Side-chain changes in a minibinder for a Microbacterium acetyltransferase

The target is a putative acetyltransferase from Microbacterium.

Target sequence: MWQFRDDDLTDPRSRAFVLEHLADMYRQSPDESVHALDVDALRAPEVRFVTVWRDEEILAVGGYRRTGPQDAELKSMRTAPSVRGQGLGRLLLRHLTDLARAEGITTLWLETGSTADFRAARGLYLSEGYTPCGPFGDYREDPESVFYRRDLTQGSMQAVPGTLEQ

Starting minibinder: DEAHDKLKAFVKKNFPGFSDAGANEFVDIFMKIKNPKDFDELEEPLFEIFVRELGLDPNDPETRRAFRDLIQIMILIKELFGPR

Co-folded model of the target and the binder:
Amino acid sequence: MWQFRDDDLTDPRSRAFVLEHLADMYRQSPDESVHALDVDALRAPEVRFVTVWRDEEILAVGGYRRTGPQDAELKSMRTAPSVRGQGLGRLLLRHLTDLARAEGITTLWLETGSTADFRAARGLYLSEGYTPCGPFGDYREDPESVFYRRDLTQGSMQAVPGTLEQ
Amino acid sequence: DEAHDKLKAFVKKNFPGFSDAGANEFVDIFMKIKNPKDFDELEEPLFEIFVRELGLDPNDPETRRAFRDLIQIMILIKELFGPR
């Protein structure tokens, strides 16, 4: 049974999960022992993060940051390899969309990669009603980046079984 | 820049020995890292500022460990509050 939890990144396991793919860029190995630092900076009212668990195992993460009165950027969407193809990414995206809509967000924005490694993510966003757009906020044109947005005031929120590949 | 401001505040809060100018310099360099090659080139400049600002022994393994811990949380702050 997958347990969806609001997460303020106080748990080092959550931090290590987010870091796993980012850390390669900085030649880092994720370290759950980083507990001496005050990490209050990771907690902000404009940030909502969700982790998905099965017992003590973290399986997925995703979040958004409010960037304006009705705008937020989706960030840090990731599922563990062990649960790929089970629809968890879609369920998490829908969970975050519901949370954003409840907070009065009418547009979700995102940036993701243009390369083959991100093909599954791009497919998920397109199938969930996101459409291509130009760079937003502080982003600029980048050959390795693609941008999407979704208007949350349209379309129905139908429960879809977690059967799609993610 | 919100990510820059949050990074500077985080560095100074956890390592109060940083001067305002040193923290700005440290974060400015950190924000230039866009790929592993950038980090290969910029890690030592960042470490030198860290050692300088805190008066630490660069040969003490705990100095490098503290530096790496700082970098890991800065990666998270940048992820949450800045563009990739």

All structures and effects on binding described here come from computation, so they are plausible estimates and not measurements.

The first variant makes the change L76F in the binder's fourth helix, where Leu76 packs against the target's Arg15, Val18, Leu19 and Leu42. The predicted effect is strongly negative. The model cannot place this variant on the target with confidence, so there are no reliable contacts to explain the result. The starting sequence remains the working design, the one that each variant is built from and compared with.

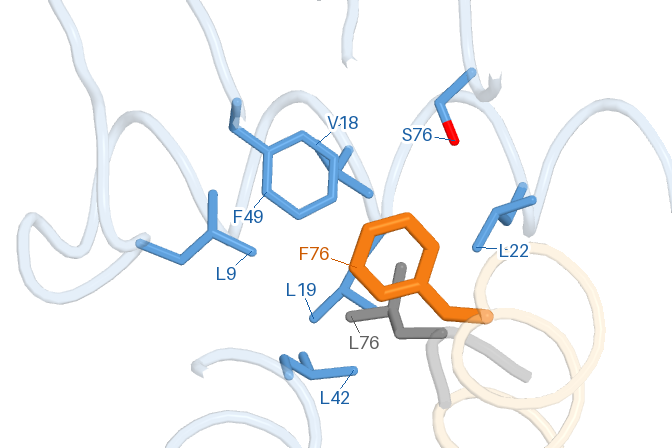
The L76F change among target Val18, Leu19, Leu22 and Leu42, with the old side chain in gray, the new one in orange and target residues in blue. These views use one predicted model apiece and draw its polar contacts as dashes; the text goes by what most predictions agree on, which may be fewer bonds.

Next, D40Q and R84S are made together. Binder Asp40 forms a salt bridge with target Arg27, and Arg84, at the binder's C-terminus, forms one with target Glu111. The pair is disfavored by the calculation. Gln40 has no lasting contact with the target, and Ser84 makes only a backbone hydrogen bond to target Tyr139. Losing the charge pairs is a likely cause, though the cost cannot be divided between the changes.

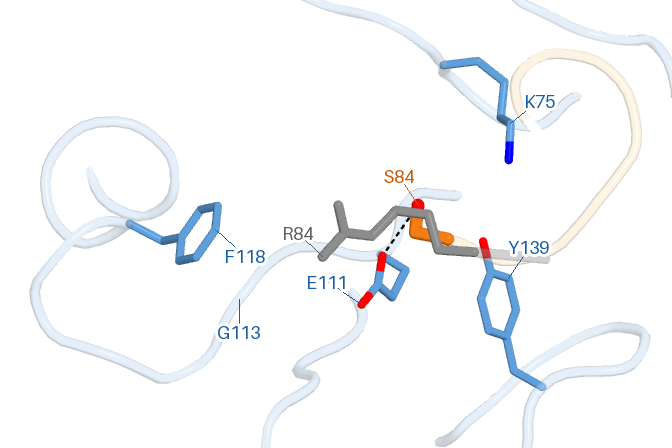
The R84S change near target Lys75, Glu111 and Tyr139.

L80Y alters a fourth-helix leucine that packs on target Leu42 and Phe49 and hydrogen bonds through its backbone to target Arg65. It is predicted to be deleterious. No dependable binding pose emerges, so we can only suspect that a large ring with a polar tip fits poorly here.

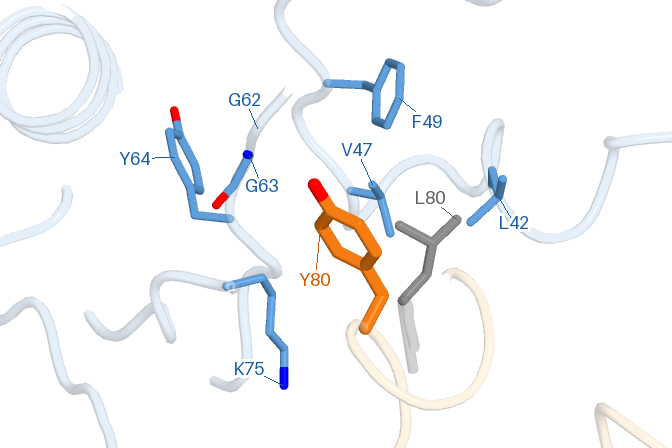
The L80Y change beside target Leu42, Val47 and Phe49.

Another variant combines A66K and Q72L, both in the fourth helix. Binder Ala66 makes no consistent target contact, while Gln72 lies against target Leu19 and Gln28 and hydrogen bonds to the backbone of Ser29 and Asp31. The combination is computed to be favorable, and both changes enter the working design. Lys66 also stays clear of the target, but Leu72 packs on target Leu19, Leu22, Ala23 and Pro30. Covering this nonpolar patch may be worth more than the glutamine's hydrogen bonds, although neither change is tested alone.

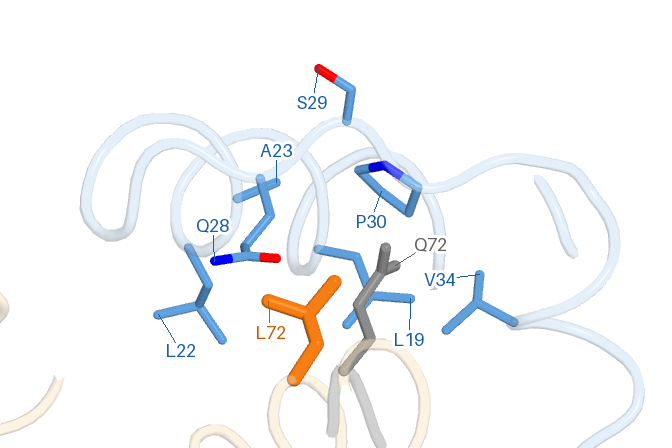
The Q72L change with target Leu19, Leu22, Ala23 and Pro30.

D69V replaces a binder aspartate that hydrogen bonds to target Ser33 and the backbone of Val34, but also sits near the like charge of target Asp31. The calculation disfavors it, and Asp69 stays. The valine packs on target Asp31, Val34 and Leu37 but has no side-chain group for hydrogen bonding. Those bonds apparently matter more than relief from the charge repulsion.

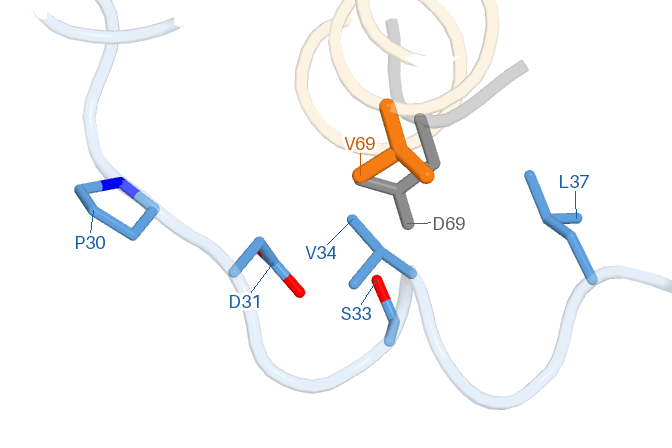
The D69V change near target Asp31, Ser33, Val34 and Leu37.

At the end of the fourth helix, F81K exchanges a ring that rests on target Ala41, Ala44, Glu46, Val47 and Arg65. The predicted effect is negative. Lys81 touches Ala44 and makes backbone-mediated hydrogen bonds with Arg43 and Arg65 of the target, but forms no salt bridge with Glu46. A thin, flexible chain probably cannot replace the broad packing of phenylalanine.

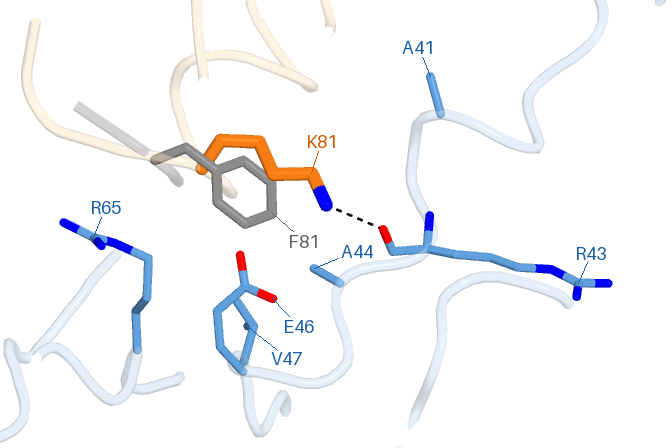
The F81K change near target Arg43, Ala44, Glu46, Val47 and Arg65.

L76F now returns, in a working design that carries Lys66 and Leu72 and whose Leu76 touches target Val18, Leu19, Leu22 and Leu42. It is predicted to be beneficial and is kept. Phe76 holds those contacts and reaches target Leu9, plausibly filling the hydrophobic pocket more completely. The same change was strongly disfavored in the starting sequence, so its predicted value depends on the rest of the binder. Perhaps Leu72, one helical turn away, seats the helix so that the ring fits.

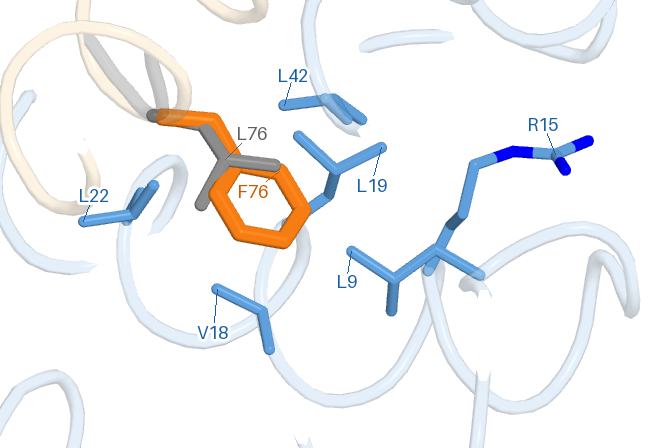
The L76F change surrounded by target Leu9, Val18, Leu19, Leu22 and Leu42.

I73M changes the binder isoleucine that packs on target Leu19, Val34 and Val39. This variant is computed to be unfavorable and is set aside. Met73 still reaches Leu19 and Val39 but loses Val34, which suggests that the branched, stiffer isoleucine matches this surface better.

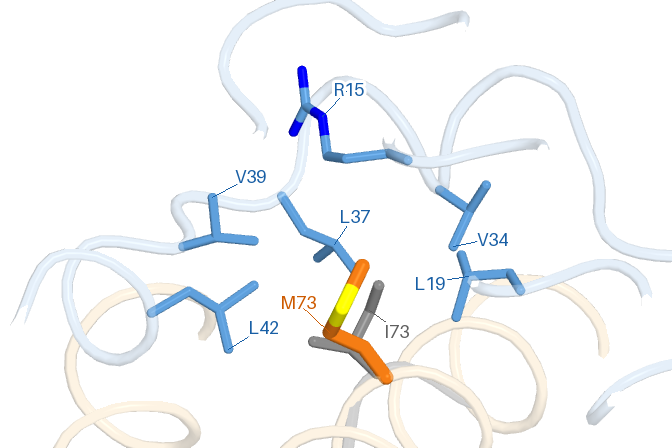
The I73M change with target Leu19, Val34 and Val39.

L72A and R84Y come as a pair. Binder Leu72 covers target Leu19, Leu22, Ala23 and Pro30, and Arg84 is paired with target Glu111. Together they are predicted to be strongly deleterious. Ala72 only grazes Leu19 and Leu22, while Tyr84 makes little contact with Glu111 or Tyr139. The variant gives up both hydrophobic packing and a salt bridge, and either loss could account for much of the result.

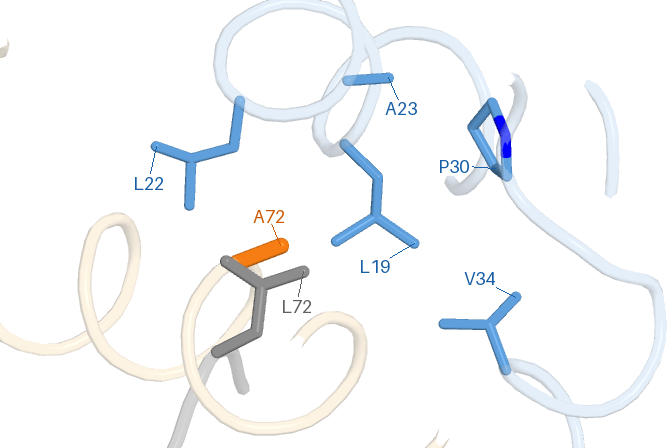
The L72A change facing target Leu19, Leu22, Ala23 and Pro30.

In I77A, the binder residue being replaced lies against Ala41 and Leu42 in a short target helix. The change is disfavored by the calculation. Ala77 touches only Leu42, and binder Lys13 loses its salt bridge to target Asp40. The isoleucine's bulk probably both fills space and steadies nearby contacts.

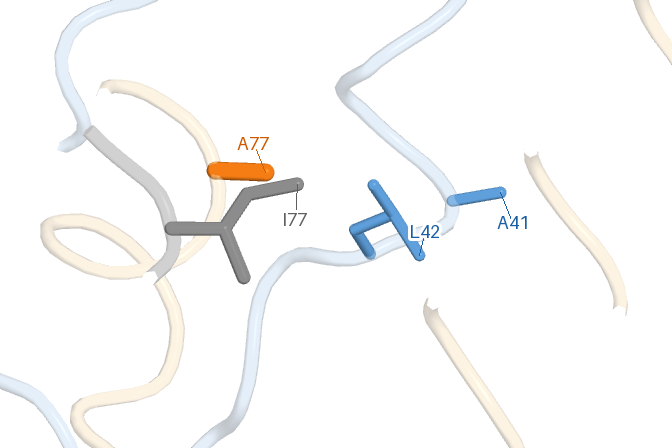
The I77A change beside target Ala41 and Leu42.

L72W again replaces the binder leucine on the patch formed by target Leu19, Leu22, Ala23 and Pro30. Its predicted effect is large and negative. Trp72 keeps Leu22, Ala23 and Pro30 and spreads onto the loop residues Gln28 and Ser29, but both it and binder Ile73 lose touch with target Leu19. The indole seems too big to settle in and may hold the helix away from the hydrophobic surface.

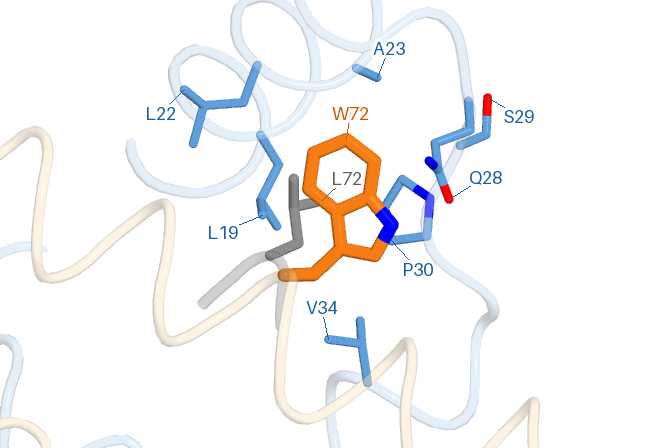
The L72W change with target Leu19, Leu22, Ala23, Gln28, Ser29 and Pro30.

With L80M, we return to the binder leucine that meets target Leu42 and Phe49. Methionine here is computed to be unfavorable. It keeps those contacts and the backbone hydrogen bond to target Arg65, and even adds target Lys75. Its own contacts therefore do not explain the outcome, though ordering a more flexible side chain may carry a cost.

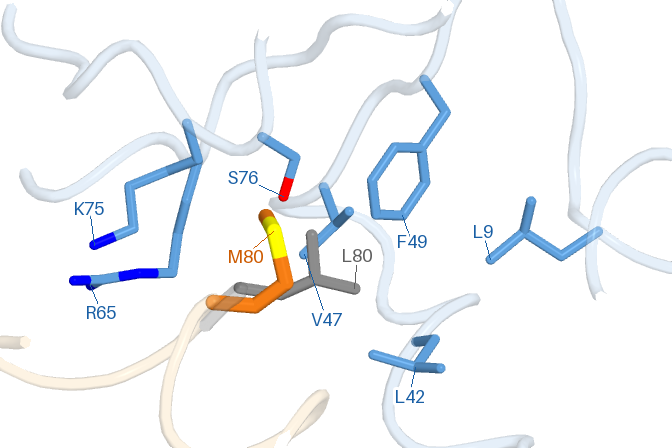
The L80M change near target Leu42, Phe49, Arg65 and Lys75.

L80F puts phenylalanine at the same site, again in place of the leucine against target Leu42 and Phe49. The calculation strongly disfavors it. The ring touches target Val47, Phe49, Arg65, Lys75 and Ser76 but leaves Leu42, and binder Phe76 and Phe81 lose contact with target Leu19 and Leu42, respectively. Taken with the tyrosine and methionine variants, this suggests a pocket shaped for leucine, where a longer or bulkier residue fits less well despite touching more of the target.

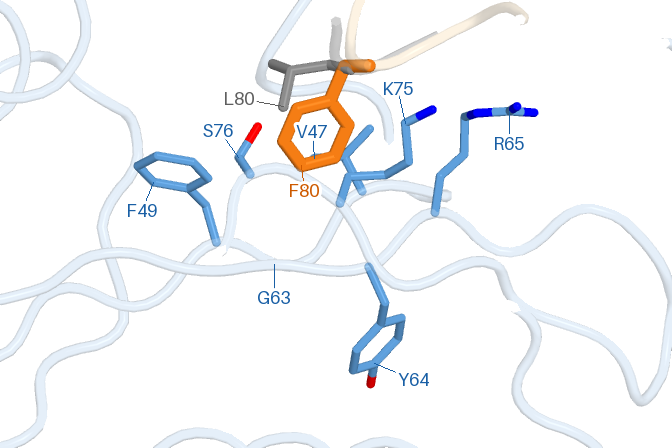
The L80F change among target Val47, Phe49, Arg65, Lys75 and Ser76.

E2R reverses a charge in the binder's first helix. Glu2 forms a salt bridge with target Arg65 but also lies close to the negative target Glu46. The reversal is favored by the calculation and joins the working design. Arg2 pairs with Glu46, and binder Lys6 gains hydrogen bonds to the backbone of target Ala41 and Arg43. The likely benefit is that one salt bridge replaces another while the repulsion between glutamates disappears.

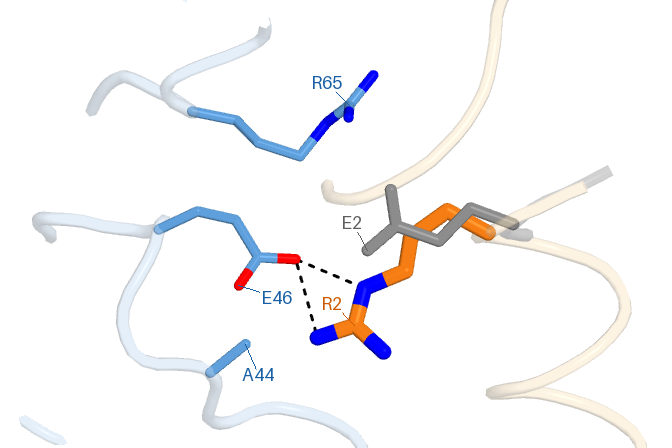
The E2R change near target Ala44, Glu46 and Arg65.

E43K is then combined with I73M. Binder Glu43, in the third helix, has no regular contact with the target, while Ile73 packs on target Leu19, Val34 and Val39. This pair is computed to be very unfavorable and is not retained. Lys43 makes no steady contact either, Met73 again misses Val34, and binder Leu72 loses target Pro30. The predicted drop exceeds that for I73M alone, but the working design has changed since then, so the difference cannot be firmly assigned to E43K.

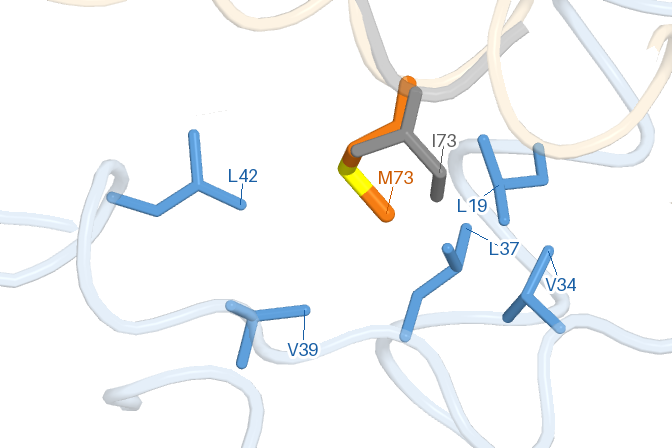
The I73M change with target Leu19, Val34, Leu37 and Val39.

E79A concerns a fourth-helix glutamate that forms a salt bridge with target Arg78, hydrogen bonds to target Ser76 and makes a backbone hydrogen bond to target Lys75. Alanine is predicted to be highly deleterious. It is left with only a backbone hydrogen bond to Ser76, which suggests that the carboxylate is an important polar anchor beside the hydrophobic contacts.

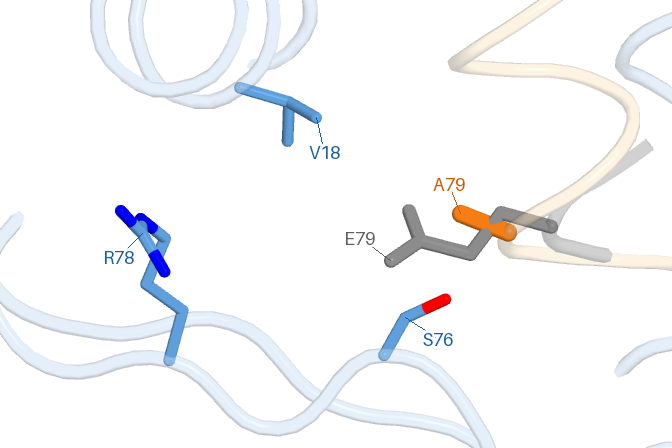
The E79A change near target Val18, Ser76 and Arg78.

The best design overall carries E2R, A66K, Q72L and L76F. It is predicted to be far better than the starting binder, and its interface is modelled with confidence.

Final minibinder: DRAHDKLKAFVKKNFPGFSDAGANEFVDIFMKIKNPKDFDELEEPLFEIFVRELGLDPNDPETRRKFRDLILIMIFIKELFGPR

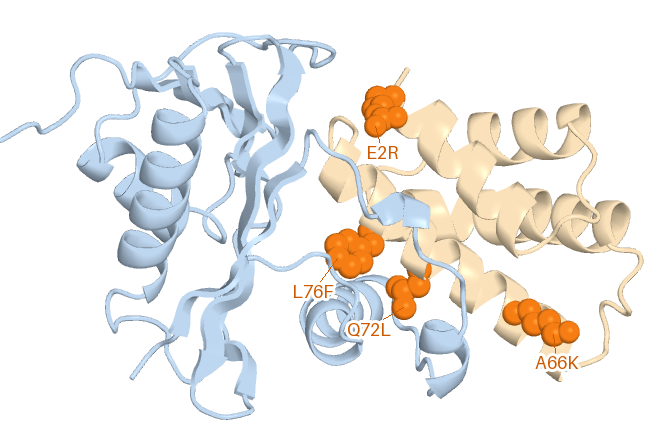
The final complex, with the target in pale blue, the binder in pale orange and the side chains that differ from the start as orange spheres.

Against this target, the predictions favor a fourth helix whose hydrophobic side chains are closely matched in size to their sites. Leu72 covers the patch around target Leu19 and Leu22, Ile73 meets target Val34 and Val39, and Ile77 rests on target Ala41 and Leu42. Leu80 fits against target Leu42 and Phe49, with Phe81 spreading over target Ala44 and Val47. Phenylalanine is favored at binder position 76, but only in the background containing Lys66 and Leu72.

Around that core, the predictions favor specific polar partners: binder Glu79 for target Ser76 and Arg78, Asp69 for target Ser33, and Arg2 for target Glu46. Arg84 opposite target Glu111 also looks worth keeping, though it is only ever replaced alongside another change. The choices to avoid, by these calculations, are tryptophan at binder position 72, methionine at 73, aromatics or methionine at 80, lysine at 81, trimming core residues to alanine, and replacing the carboxylates at 69 and 79 with nonpolar groups.